# Substitutions in a nanobody directed at a phosphotyrosine phosphatase domain protein

The target was a phosphotyrosine protein phosphatase I domain-containing protein from Candidatus Saccharibacteria.

Target sequence: MRILFVCEGNMMRSQMAEVFYNSLTNSSAATSAGATAETKDHISPRAIEVLDEVGIDGRNLRPKQATPAMVEQADRVVYFPSDFMPDYVKDSPKAELWDVVDPHYHREQGMDLVRTVRDDIRHKVAVLVSKT

Starting nanobody sequence: AVQLQASGGGFVQPGGSLRLSCAASGFTAEIIIMGWFRQAPGKEREFVSSIIWEDGVINYADSVKGRFTISRDNSKNTVYLQMNSLRAEDTATYYCAKHDVDRFFRLKKYWGQGTQVTVSS

The site was mostly helical. The nanobody's third binding loop, CDR3, covered a largely nonpolar patch formed by target F20, L24, V54 and I56. CDR1, CDR2 and part of the framework lay along the target helix running from R122 to K131. Residues are numbered sequentially along each chain, without an antibody numbering scheme.

None of these nanobodies was made or assayed, and all structures and binding effects are predictions. Each variant was built from the best design so far and compared with it.

1. I33Q replaced a CDR1 isoleucine that rested against target A126 and S130. The substitution was predicted to impair binding severely and was not kept. The variant could not be placed on the target with confidence, which suggests that a polar amide was a poor match for this closely fitted helix surface.

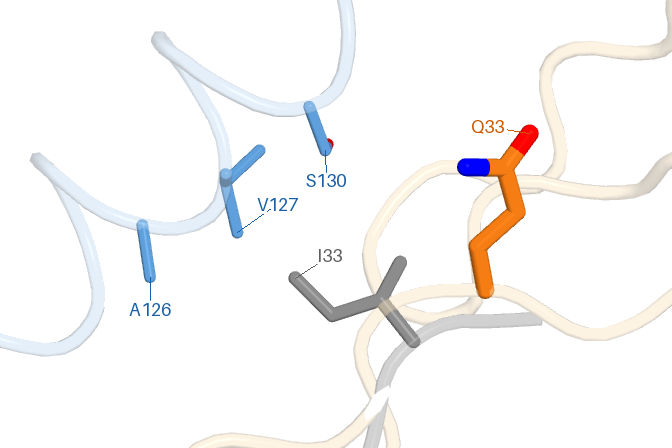
I33Q is shown with the old side chain in gray, the new one in orange, and target A126, V127 and S130 in blue. These views use one predicted model apiece and draw its polar contacts as dashes; only those that persist from model to model count as bonds in the text.

2. F104Y added a hydroxyl to a CDR3 ring that lay on target V54 and G55. It was predicted to be neutral, and phenylalanine stayed. Tyrosine made no persistent contact, so the original packing probably contributed little.

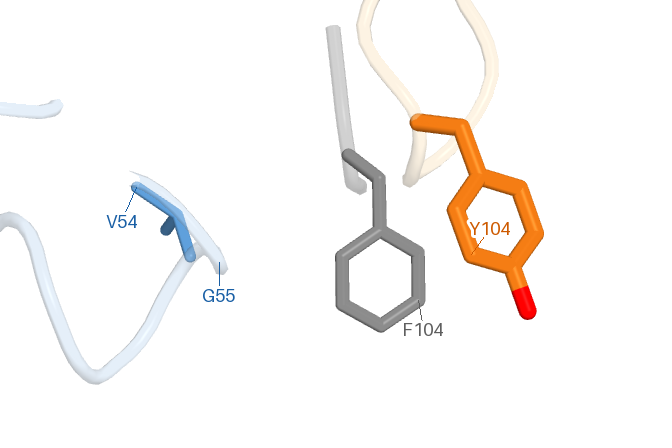
F104Y is shown beside target V54 and G55.

3. V57I lengthened a CDR2 side chain that had no stable contact with the target. The ranking was essentially unchanged, and valine remained. Isoleucine also failed to engage the target, presumably leaving its extra carbon with nothing to bury.

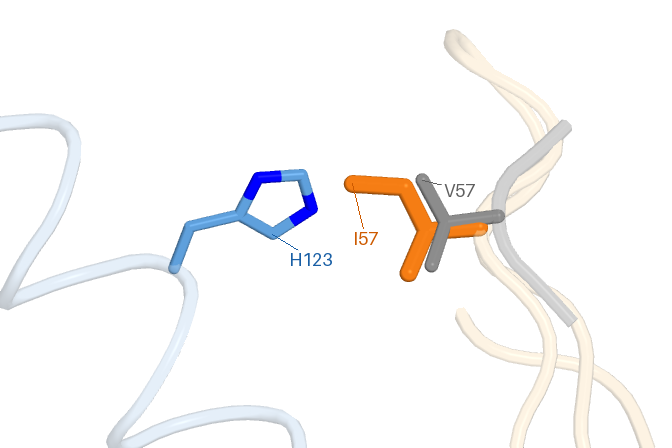
V57I is drawn with target H123.

4. F105L changed the CDR3 residue that sat against target F20, L24, V54, I56 and R122. This variant was superior by the score and became the best design so far. Leucine exchanged the V54 contact for one with target S23 and kept the rest. A smaller, branched hydrophobe may have fitted the patch more easily than a rigid ring.

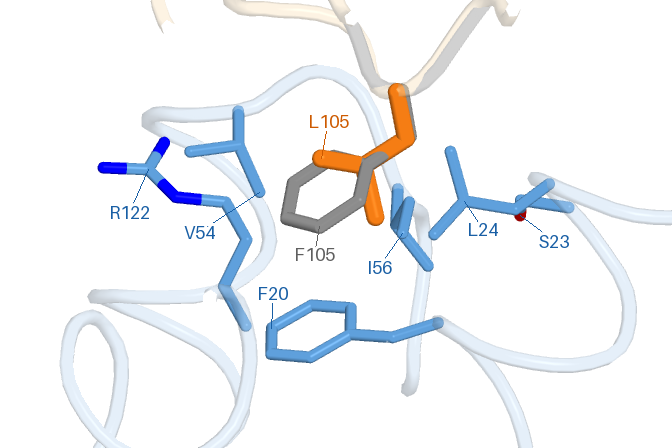
F105L appears among target F20, S23, L24, V54, I56 and R122.

5. R106K altered a CDR3 arginine that only grazed target L24. The computed effect was neutral, so arginine was retained. Lysine kept the positive charge but had no lasting contact, implying that the brush with L24 mattered little.

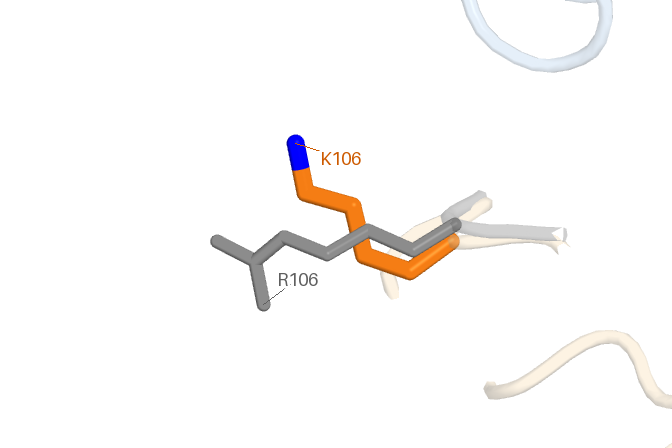
R106K is shown with no target residue near enough to draw.

6. K109Y replaced a CDR3 lysine at the fringe of target T132. The variant ranked lower and was set aside. Tyrosine made only a glancing contact with target V129, and such marginal contacts do not explain the decline.

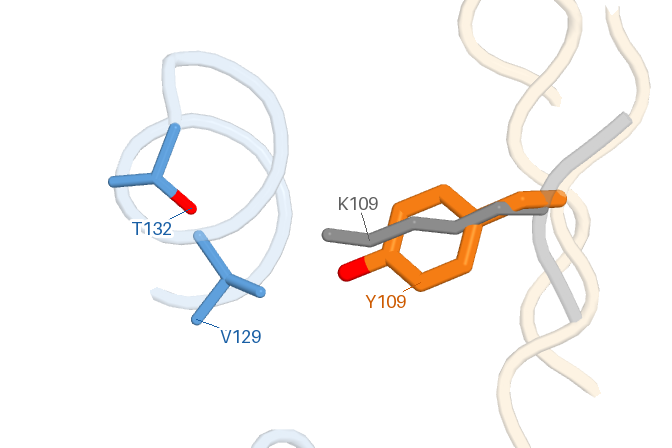
K109Y is shown near target V129 and T132.

7. D102S removed a charge from CDR3. The aspartate's initial backbone hydrogen bond to target R122 was absent in the best design so far, leaving it without a regular partner. The substitution was predicted to be beneficial and was carried forward. Serine had no regular partner either, but the backbone of binder R103 now bonded to R122, and binder L105 reached target V54. The small, uncharged residue probably let the loop settle more closely.

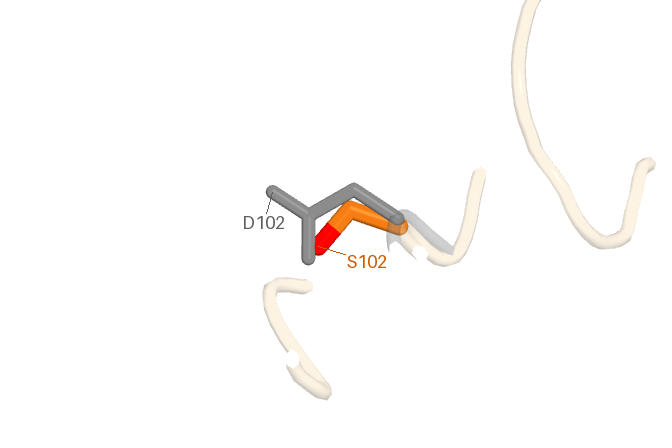
D102S is shown without target residues, none being close enough to include.

8. D55W put a large aromatic residue in place of a CDR2 aspartate that lightly touched target H123. It was computed to be unfavorable and was dropped. Tryptophan did pack against H123, but that contact may not have repaid the loss of a charge or of a favorable turn shape.

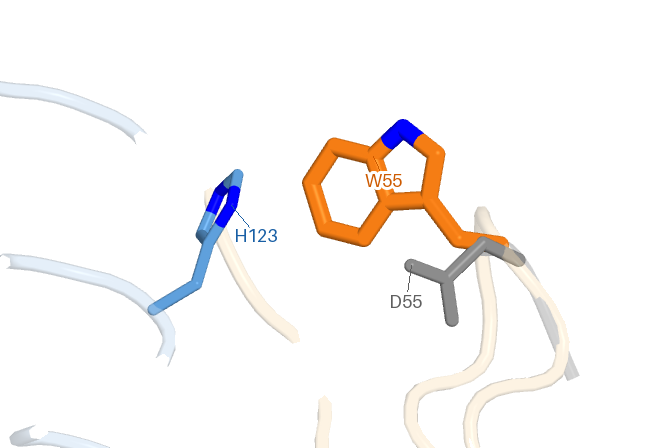
D55W is drawn next to target H123.

9. L107I moved the branch point of a CDR3 side chain that leaned on target L24. The variant was inferior by the score, and leucine stayed. Isoleucine still met L24, but binder I31 lost target A126, binder L105 lost target V54, and binder R103 lost its backbone bond to target R122. Branching nearer the backbone apparently disturbed the wider fit.

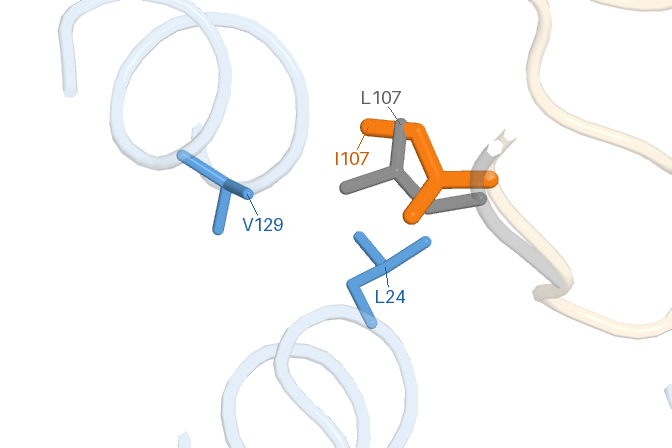
L107I appears with target L24 and V129.

10. L105D placed a carboxylate where the binder's leucine contacted target F20, S23, L24, V54, I56 and R122. It was predicted to be strongly deleterious and was discarded. No reliable bound arrangement emerged, consistent with the high cost of burying a charge among nonpolar side chains.

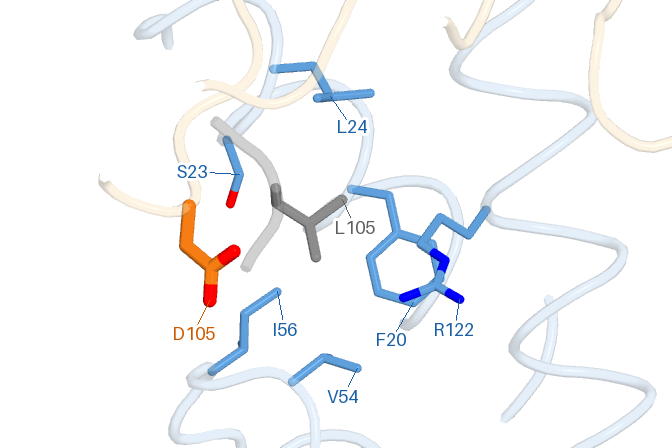
L105D is overlaid on the earlier design's pose, with target F20, S23, L24, V54, I56 and R122.

11. V57E introduced an acid at the CDR2 position where valine had no consistent target contact. The variant ranked higher and was adopted. Glutamate only skimmed target V127, which hardly explains the gain. Since isoleucine had been neutral here, polarity or reach may have mattered more than hydrophobic bulk.

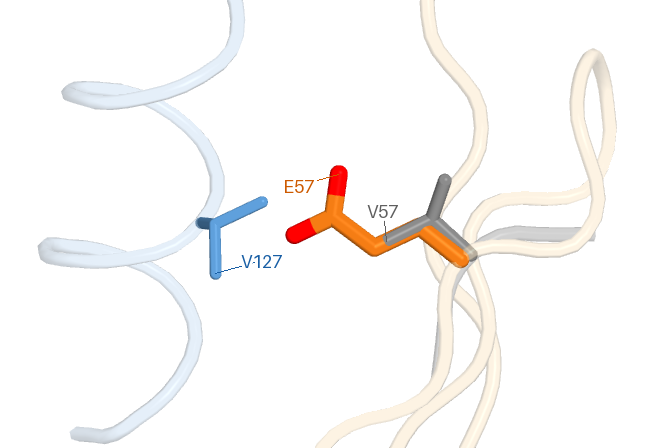
V57E is shown alongside target V127.

12. K109T shortened the CDR3 side chain that brushed target T132. Predicted binding was about the same, and lysine was kept. Threonine held no steady contact, although binder H99 gained a hydrogen bond to the backbone of target S130. The charge thus seemed dispensable, so the earlier penalty for tyrosine may have come from its bulk.

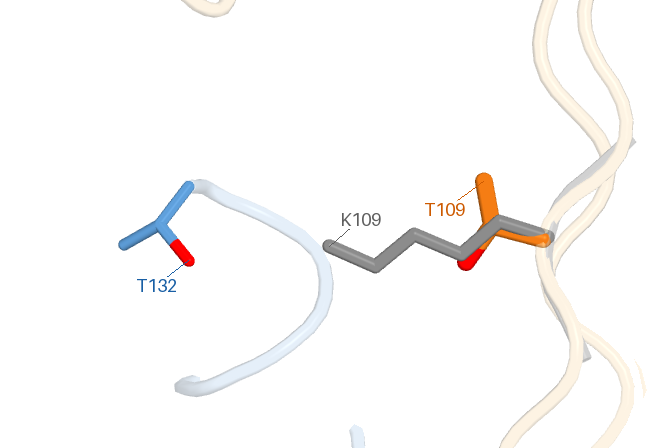
K109T is drawn with target T132.

13. E30W replaced the CDR1 glutamate that formed a salt bridge with target R122. The substitution was computed to be highly unfavorable and was rejected. Tryptophan lay against R122 but could not pair with its charge, and binder L105 lost contact with target V54. Loss of the salt bridge was the likely main cause.

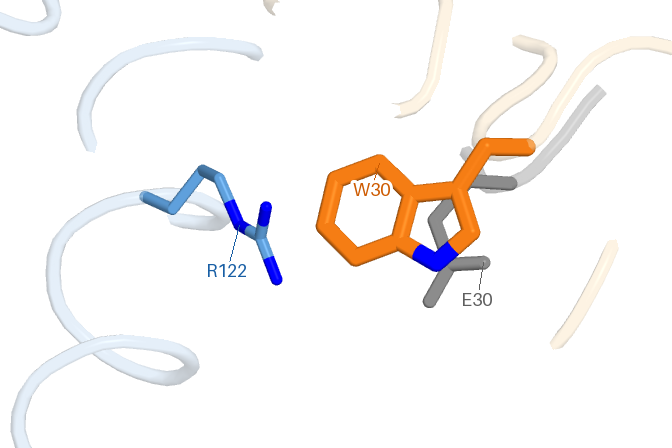
E30W is shown beside target R122.

14. V101L enlarged a CDR3 residue that pressed against target L24. This variant ranked far lower, so valine remained. Leucine still touched L24, while binder L105 parted from target V54. The space may have been too tight for a longer side chain without displacing the loop.

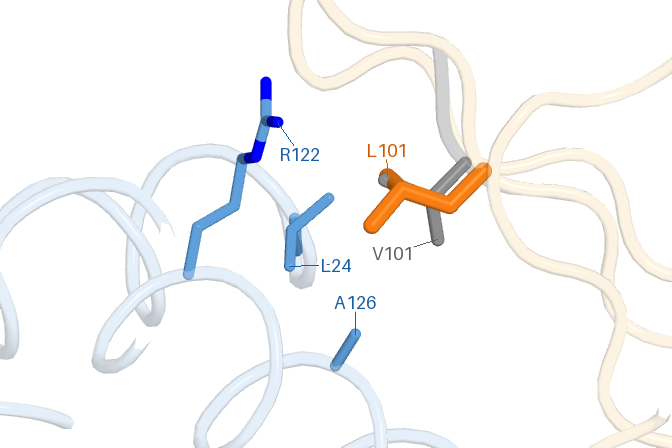
V101L appears with target L24, R122 and A126.

15. E54L made a CDR2 position hydrophobic where glutamate had no persistent target contact. It was predicted to be neutral and was not carried forward. Leucine found no partner either, suggesting that this position lay outside the working interface.

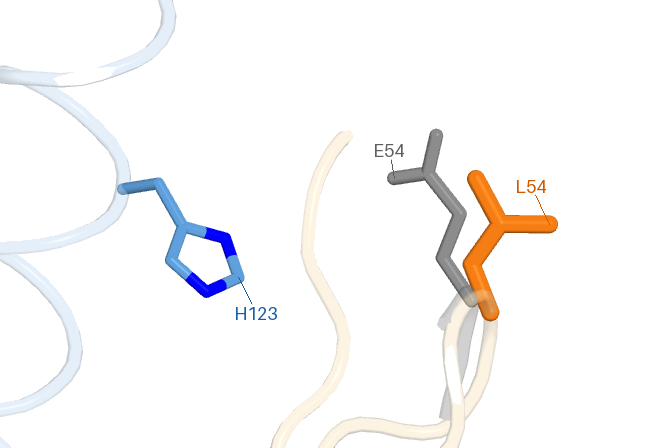
E54L is drawn with target H123.

16. I52V trimmed a CDR2 side chain that at this stage rested on target V127. It was predicted to improve binding and was kept. Valine packed against target H123 instead. Binder E30 gained packing on target R122, binder F37 reached target T132, and binder N59 formed a hydrogen bond to target K131. Removing a methyl group plausibly let the nanobody sit more snugly along the helix.

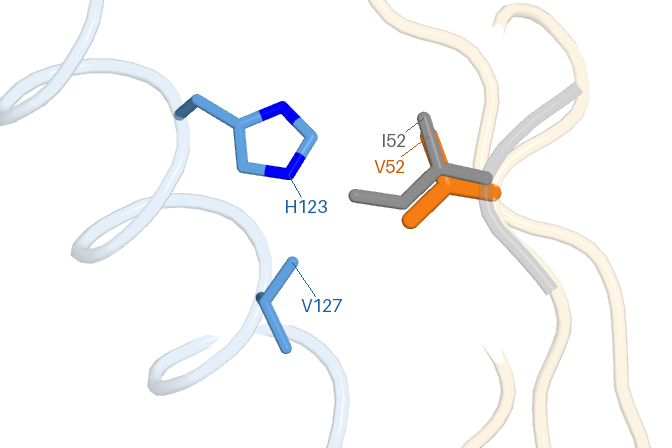
I52V is shown near target H123 and V127.

17. R103S replaced a CDR3 arginine that hydrogen-bonded to the backbone of target E53 and, through its own backbone, to target R122. By the score the variant was inferior, and arginine stayed. Serine preserved the R122 bond but lost the one to E53, probably because it was too short. Binder E30 also lost its packing on R122.

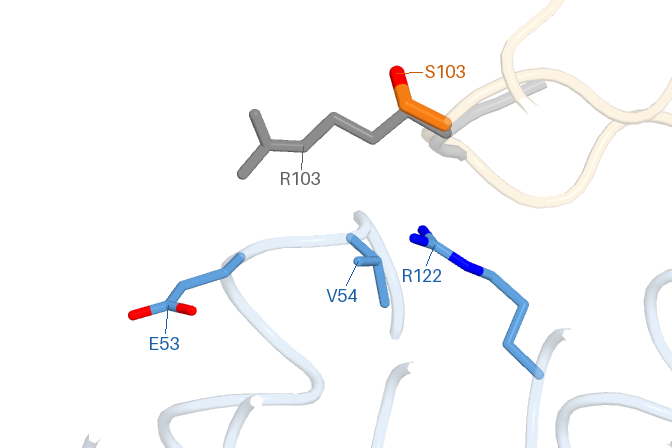
R103S appears with target E53, V54 and R122.

18. L105F restored the original ring where the binder's leucine contacted target F20, L24, V54, I56 and R122. It was predicted to be deleterious, so leucine was retained. Phenylalanine touched the same residues, but binder E30 no longer packed against R122. Together with variant 4, this suggested that the patch discriminated between hydrophobic shapes.

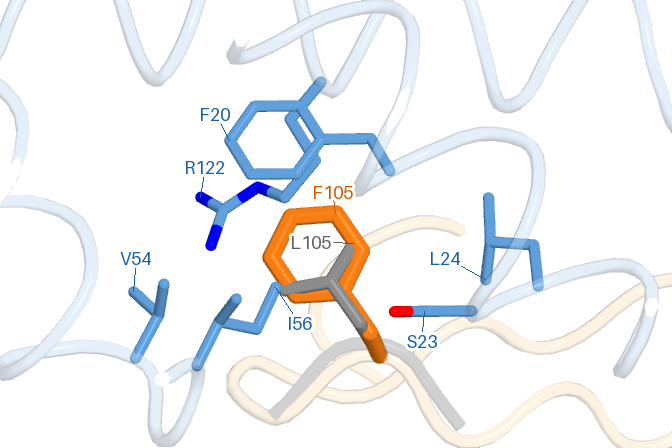
L105F is shown among target F20, S23, L24, V54, I56 and R122.

The best design overall was variant 16, which carried I52V/V57E/D102S/F105L. It ranked far higher than the start, and its interface was predicted with confidence.

Final nanobody sequence: AVQLQASGGGFVQPGGSLRLSCAASGFTAEIIIMGWFRQAPGKEREFVSSIVWEDGEINYADSVKGRFTISRDNSKNTVYLQMNSLRAEDTATYYCAKHDVSRFLRLKKYWGQGTQVTVSS

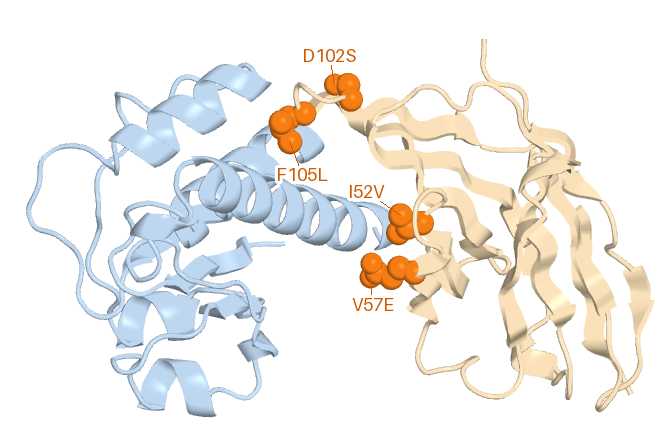
The final complex is shown with the target in pale blue, the binder in pale orange, and side chains that differ from the start as orange spheres.

At the target's nonpolar patch, the predictions favored aliphatic side chains of exact size and shape. Binder L105 covered target F20, L24, V54 and I56 and also met R122, while binder V101 and L107 rested on L24. Nearby, serine was preferred to aspartate at binder position 102, and the long side chain of binder R103 reached the backbone of target E53.

Along the helix, they favored an acid at binder position 30 to pair with target R122, a hydrophobic isoleucine at 33 against target A126, V127 and S130, and a compact valine at 52. Glutamate suited binder position 57 and hydrogen-bonded to target H123 in the final model. Binder I31, F37, F47, N59 and H99 also contacted this helix but were never varied.

The substitutions tried at binder positions 54, 104 and 106 made little difference. The predictions argued against polar or charged replacements at 33 and 105, extra bulk at 101, altered branching at 107, and large aromatic residues at 30, 55 and 109, even where the new side chain still touched the target.